Designing a minibinder against a bacterial TGS domain-containing protein

The binder covers a surface of a bacterial TGS domain-containing protein where helices flank a set of strands. This surface combines nonpolar patches, positively charged side chains and exposed backbone that can form hydrogen bonds.

Target sequence: MTAVSPATGEGLEEVRKNLFRLLNVVRVYSKAPGKKPDLAEPFTLRRGSTVMDMAQAVHKDFAQNLKYARIWRPDKFQGQMANREQALEDGDIIELHM

Starting binder, 85 residues: MEEVLRILRRVAAETEDEEARRTAYSLIAEAERQGEFSGAERLEALERIMLSMIDFGAANPEFQPLINRGATLLEAIIAEEEAAN

Co-folded model of the target and the binder:
């Protein structure tokens, strides 16, 4: 604990910055059915957000009419169906179906 | 930053909810003041504004797609500032 440099604080500042972003937001990407993911336009959401939260951020029509989603996450999901309550992680690609 | 402010001003003009209007004006004021900071302090101010915008959108579903676009633009601004420093 006392090994941290209190005089400069440089190590603490860099850790704080990384933790702040990692602890607070996720960035997810949309994909239209039959199309490639739109990696140029992320949706920035609070950590803990769900598929339903993403649908709301994309457009009211998705929030009102969502039937199901498909999710891609490296080493975890390869297009499996996800329900509205599915928690999102940073980098997720989500295909919303109305 | 100009587009973020345009979004917030549009919400303030269009909402019929007095609390939402007050929140939008508070965010506008913070967004206009962030230029008075530099380095790490400016990044902290931008991050705080971004998180407040995300929460604002979640609390105001009728404006959430618009507000979230603003928050995403701000995340990009933050990323550029981190890369420049």
């Amino acid at each position: 604990m006392t090994a941290v440099s209190p005089a400069t604080g440089e190590g603490l500042e860099e850790v704080r910055k990384n933790l702040f972003r990692l602890l607070n937001v996720v960035r997810v990407y949309s994909k239209a059915p039959g199309k490639k993911p739109d990696l140029a336009e992320p949706f920035t959401l609070r950590r803990g957000s769900t598929v339903m939260d993403m649908a709301q951020a994309v457009h009211k029509d998705f929030a009102q009419n969502l039937k199901y989603a498909r999710i891609w996450r490296p080493d975890k999901f390869q297009g499996q169906m996800a329900n509205r309550e599915q928690a999102l992680e940073d980098g997720d690609i989500i295909e919303l179906h109305m | 930053m100009e587009e973020v402010l345009r979004i917030l001003r549009r919400v303030a003009a269009e909402t019929e909810d007095e609390e939402a209007r007050r929140t939008a004006y508070s965010l506008i004021a913070e967004a206009e003041r962030q230029g008075e900071f530099s380095g790490a302090e400016r990044l902290e101010a931008l991050e705080r504004i971004m998180l407040s915008m995300i929460d604002f959108g979640a609390a105001n579903p009728e404006f959430q797609p618009l507000i979230n676009r603003g928050a995403t633009l701000l995340e990009a601004i933050i990323a550029e500032e981190e890369a420049a420093n």

At the start, the binder's third helix lies against the target's Phe20, Asn24 and Arg46. Its fourth helix runs from the target's Gln56 and Ala57, past Pro42 and Thr44, to Arg21 and Arg27. All structures and binding effects described here are computed predictions, not measurements. Each round makes substitutions in the best design so far and is judged against it.

Round 1. Asn68Ile is predicted to be harmful. In the binder's fourth helix, Asn68 hydrogen-bonds to the backbone of the target's Thr44 and rests against Ala57. The variant cannot be placed reliably on the target, plausibly because the isoleucine side chain cannot supply that bond. Asn68 stays.

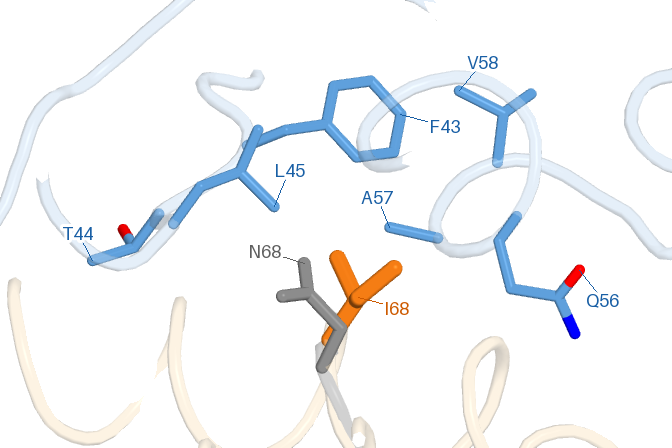
Asn68Ile laid onto the earlier design's pose near target Thr44 and Ala57, with the old side chain gray, the new one orange and target residues blue. Here and below, any dashes link polar atoms that lie close in one sampled model; the text goes by what most predictions agree on, which may be fewer bonds.

Round 2. Gln64Met + Thr72Ser + Ala79Glu leaves predicted affinity about the same. Along the fourth helix, Met64 keeps glutamine's contact with the target's Gln56 and adds Ala57. Ser72 still hydrogen-bonds to Thr44, but its backbone partner switches from Thr44 to Pro42. Glu79 forms a salt bridge with Arg27, where alanine had no lasting partner. These changes bring no net benefit, and the set is not kept.

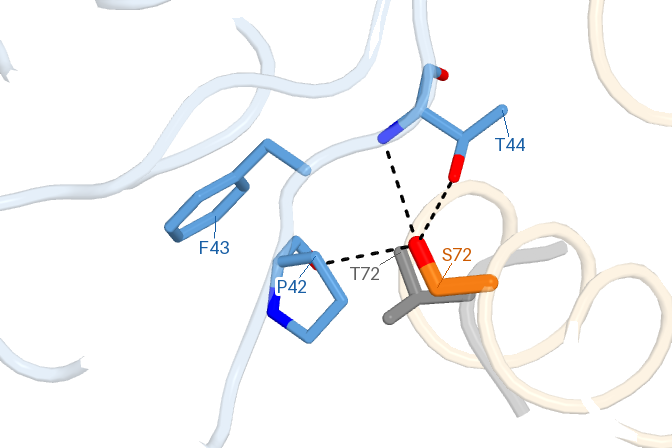
Thr72Ser beside target Pro42, Phe43 and Thr44.

Round 3. Glu44Asp + Leu51Ile + Glu75Ala gives a large predicted loss. The binder's Glu44 pairs with the target's Arg16, Leu51 lies against Phe20, Asn24 and Arg46, and Glu75 pairs with Arg21 and Arg27. The variant has no dependable binding geometry and is dropped. Shortening one acid and removing another may weaken charge pairing, but the effects cannot be separated.

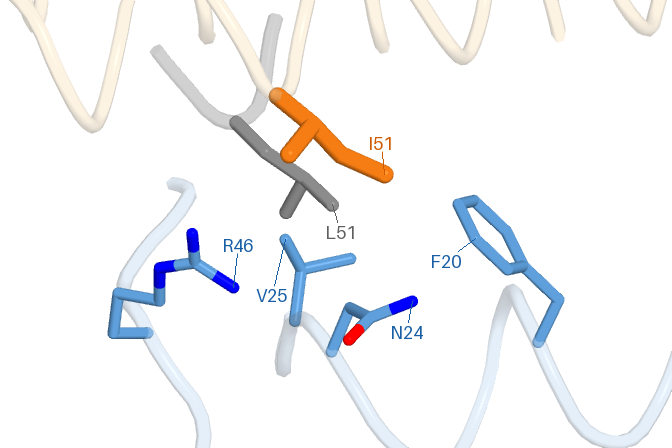
Leu51Ile among target Phe20, Asn24 and Arg46.

Round 4. Glu62Ala is predicted to be harmless. Neither side chain at this fourth-helix position touches the target consistently, which probably explains the tolerance. Elsewhere, the binder's Glu75 trades its salt bridge with Arg21 for a hydrogen bond to Thr44. The starting design remains the best so far.

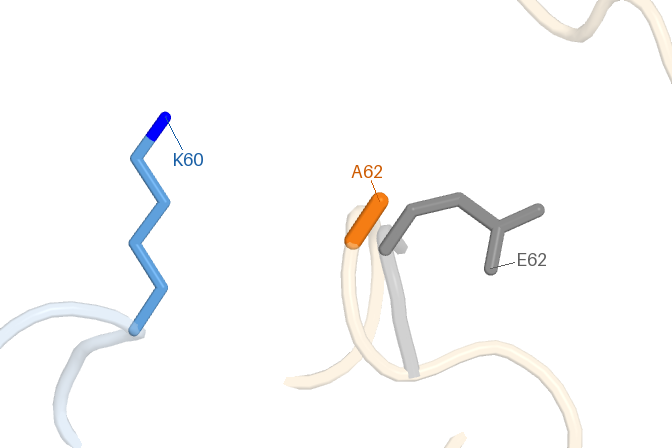
Glu62Ala with target Lys60.

Round 5. With Glu47Asp + Ile54Val + Pro65Glu, predicted affinity decreases sharply. Originally, the binder's Glu47 touches Phe20, Ile54 touches Thr44 and Arg46, and Pro65 meets Ala57, Val58 and His59. Shorter third-helix side chains and the loss of proline's ring could all contribute, but the modelled complex is too uncertain to say how. None is kept.

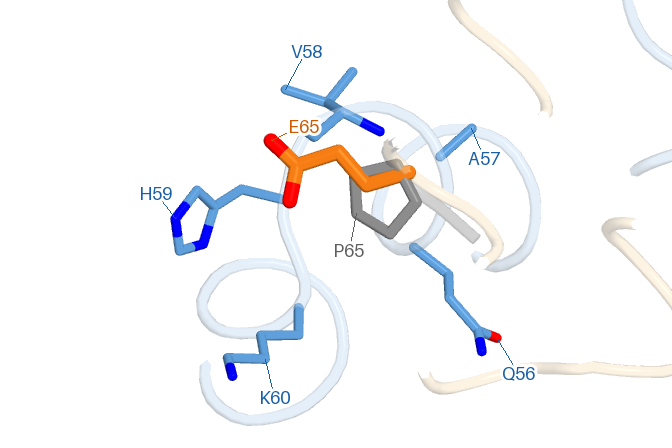
Pro65Glu near target Ala57, Val58 and His59.

Round 6. Pro65Tyr brings a predicted loss and is discarded. Proline fits compactly against the target's Ala57, Val58 and His59, whereas the tyrosine variant finds no convincing placement. Proline's small ring, or its restraint of the backbone early in the fourth helix, may suit this site.

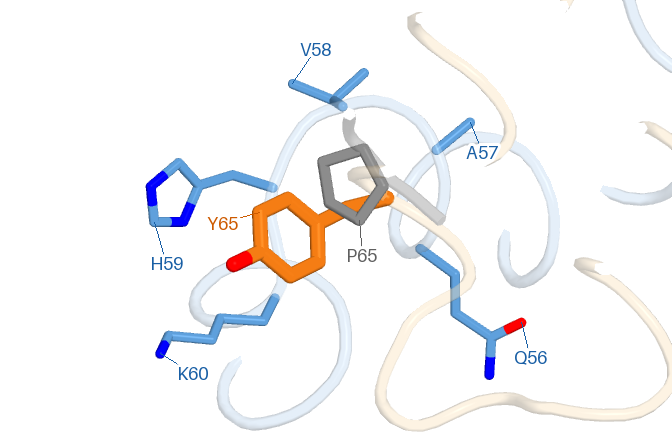
Pro65Tyr beside the target stretch from Gln56 to Lys60.

Round 7. Leu51Asp + Glu75Thr + Ile78Gln is predicted to be very harmful. Aspartate puts a charge where leucine meets the target's Phe20, and threonine lacks the charge that pairs Glu75 with Arg21 and Arg27. The binder's Ile78 only grazes Arg21. With no trustworthy complex for the variant, the blame remains unassigned, and the set is dropped.

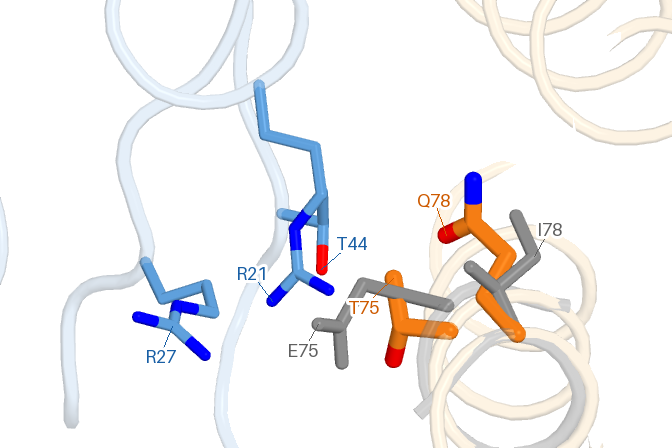
Glu75Thr + Ile78Gln laid onto the earlier design's pose, with target Arg21, Arg27 and Thr44.

Round 8. Predicted affinity decreases with Ile54Leu. From the third helix, Ile54 presses against the target's Thr44 and Arg46, while the leucine variant's position on the target is uncertain. Since both side chains are nonpolar and equal in size, the branching pattern probably matters. Isoleucine stays.

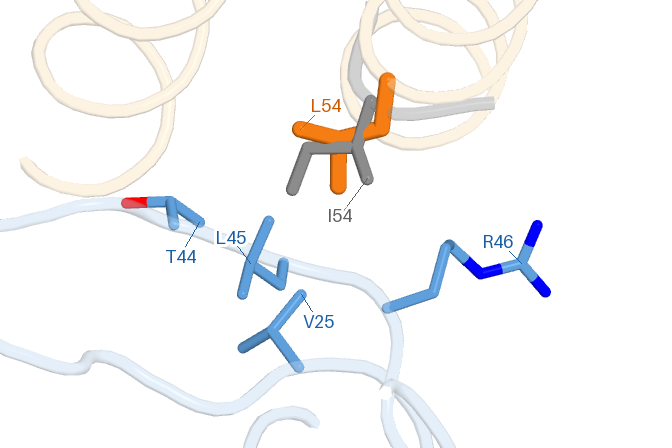
Ile54Leu with target Val25, Thr44, Leu45 and Arg46.

Round 9. Gln64Met + Glu75Tyr + Ala79Glu produces a large predicted gain. Tyr75 gives up glutamate's salt bridges, lying instead against the target's Arg21, Val25 and Arg27 and hydrogen-bonding to Arg21. Glu79 pairs with Arg27, Met64 again adds Ala57, and Thr72 gains a hydrogen bond to the backbone of Pro42. An aromatic ring may cover valine and the arginine side chains well while Glu79 takes over charge pairing. Comparison with round 2 hints at a role for tyrosine but does not isolate it. All three substitutions are carried forward.

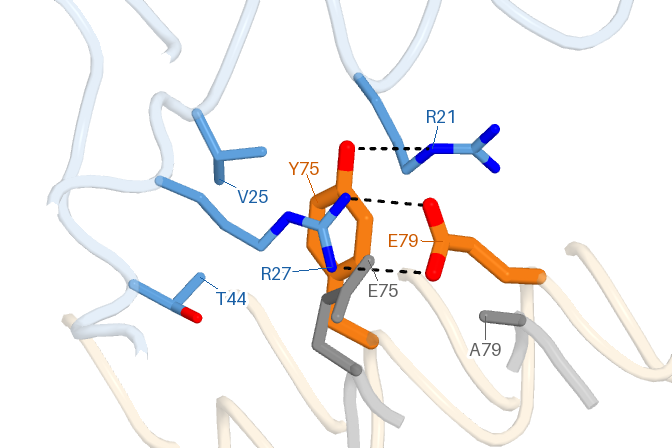
Glu75Tyr + Ala79Glu with target Arg21, Val25, Arg27 and Thr44.

Round 10. Glu82Leu makes little predicted difference. Near the binder's end, Glu82 pairs with the target's Arg21 and meets Lys17 through packing and a backbone hydrogen bond. Leucine touches Leu19 instead, and the binder shifts, parting Leu51 from Phe20 and loosening Tyr75's packing against Arg21. The new nonpolar contact may offset these losses. Glu82 stays.

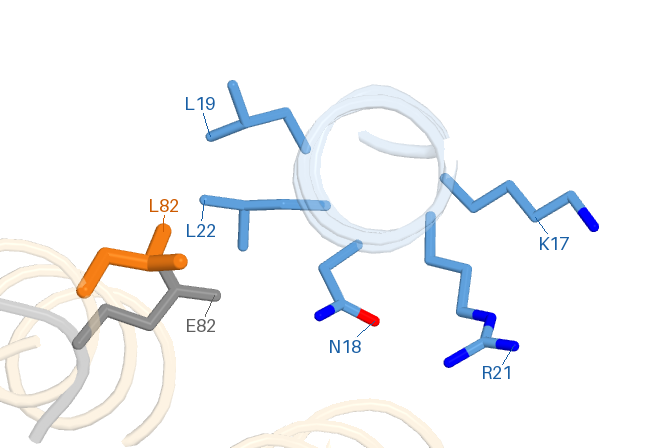
Glu82Leu near target Lys17, Leu19 and Arg21.

Round 11. Thr72Gln causes a large predicted loss. Threonine hydrogen-bonds to the target's Thr44 and to the backbone of both Pro42 and Thr44, whereas glutamine merely leans on Pro42. It is probably too long to make those close bonds. The binder's Asn68 gains a bond to the Pro42 backbone and Ala71 reaches Thr44, but this does not compensate, and the substitution is rejected.

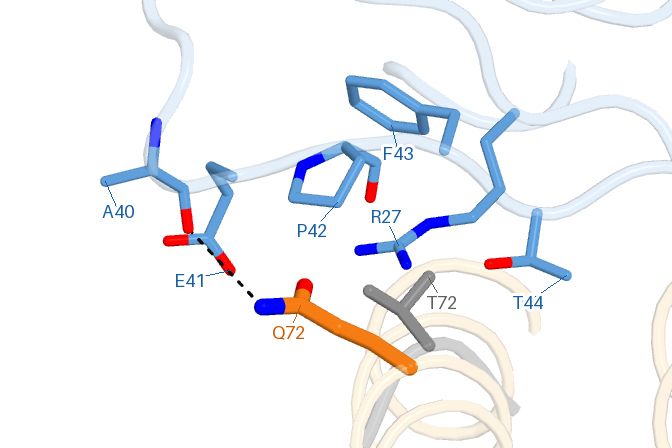
Thr72Gln with target Arg27, Pro42, Phe43 and Thr44.

Round 12. Glu47Met is predicted to be harmless. Methionine preserves the third helix's contact with the target's Phe20 but loses the salt bridge that Glu47 now makes with Arg21. The binder's Leu43 gains contact with Lys17. The charge at position 47 seems dispensable, but without a gain the substitution is not adopted.

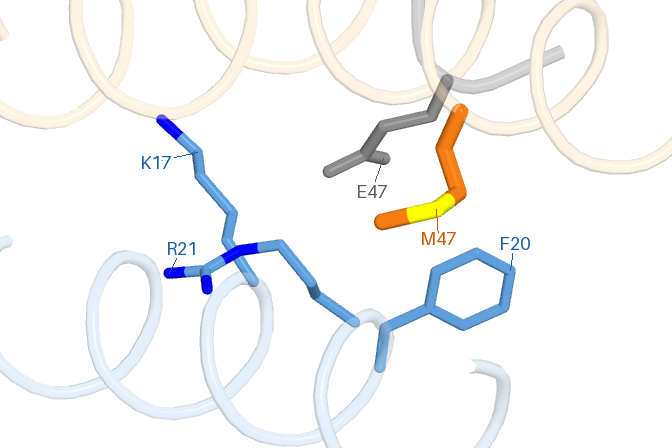
Glu47Met beside target Lys17, Phe20 and Arg21.

Round 13. Predicted affinity decreases steeply with Ile54Thr + Pro65Leu + Glu82Lys. The original residues meet the target at Thr44, at Ala57, and at Lys17 and Arg21, respectively. The variant cannot be positioned with confidence. Two of its positions have already appeared sensitive, and Lys82 could repel its positive neighbours, so several causes are plausible. The set is discarded.

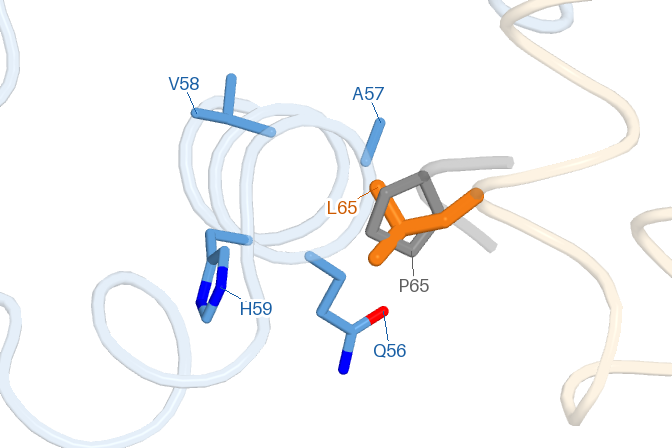
Pro65Leu near target Gln56, Ala57, Val58 and His59.

Round 14. Thr72Ser, now alone, yields a predicted gain. Serine keeps threonine's hydrogen bonds to the target's Pro42 and Thr44 and its packing against Pro42, while the binder's Pro65 gains contact with Val58. Losing a methyl group may let the helix settle better, though the unchanged contacts at position 72 do not explain the gain. Ser72 is carried forward.

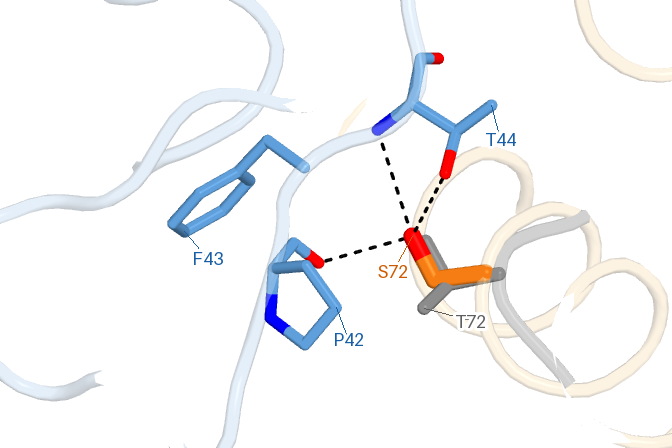
Thr72Ser facing target Pro42, Phe43 and Thr44.

Round 15. Pro65Glu on its own is predicted to be harmful. Proline touches the target's Ala57 and Val58, whereas glutamate touches Val58 and His59, and the binder's Asn68 picks up Phe43. As with tyrosine, losing the compact, rigid ring beside Ala57 may be the cost. Proline stays.

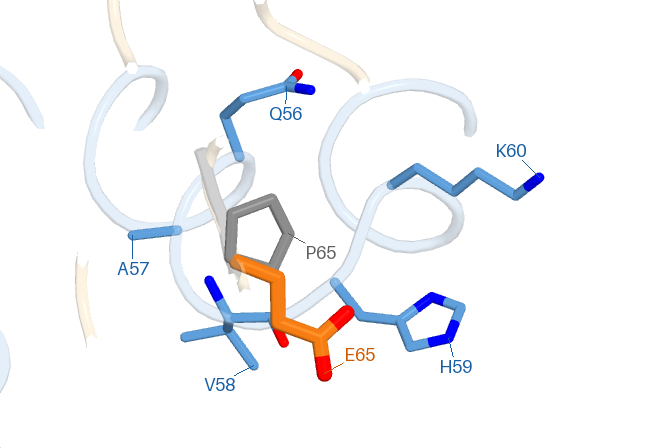
Pro65Glu alongside target Ala57, Val58 and His59.

Round 16. Leu51Ile leaves predicted affinity essentially unchanged. Isoleucine keeps the target's Phe20 but loses Asn24 and Arg46, and the binder's Ile54 loses contact with Leu45. This suggests that Phe20 is the main partner of position 51, and that the loss in round 3 involves the other substitutions, although the background differs. Leu51 is retained.

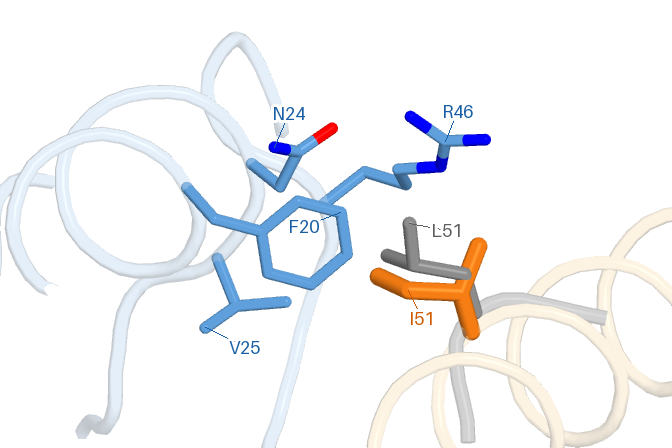
Leu51Ile with target Phe20, Asn24, Val25 and Arg46.

The best design overall comes from round 14 and carries Gln64Met + Thr72Ser + Glu75Tyr + Ala79Glu. It shows a large predicted gain over the start, and its interface is modelled with confidence.

Final sequence: MEEVLRILRRVAAETEDEEARRTAYSLIAEAERQGEFSGAERLEALERIMLSMIDFGAANPEFMPLINRGASLLYAIIEEEEAAN

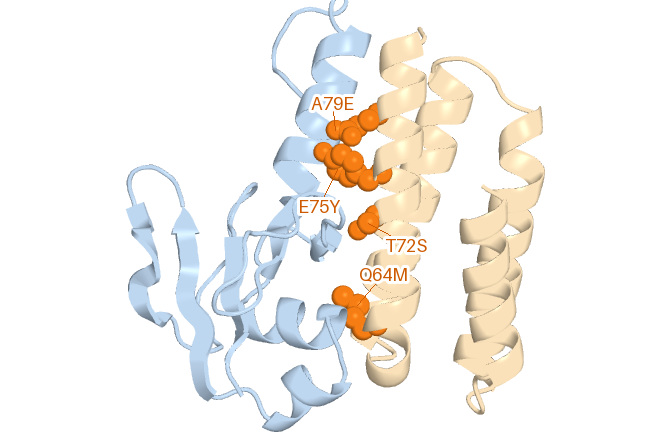
The final complex, with the target pale blue, the binder pale orange and the side chains that differ from the start as orange spheres.

Against this target, the predictions favor small polar side chains at the centre of the binder's fourth helix, with Asn68 and Ser72 hydrogen-bonding to the target's exposed backbone around Pro42 and Thr44. On one side they favor Pro65 against Ala57 and Val58. On the other they favor aromatic Tyr75 over Arg21, Val25 and Arg27, with acidic Glu79 paired to Arg27, a benefit seen only together with Met64.

In the third helix, the favored design places Ile54 against the target's Thr44 and Leu45, and leucine or isoleucine at position 51 against Phe20. The binder's Asp55 pairs with Arg46 but is untested, while positions 47, 62 and 82 each tolerate the nonpolar replacement tried. The predictions argue against isoleucine at 68, glutamine at 72, leucine at 54 and replacing Pro65.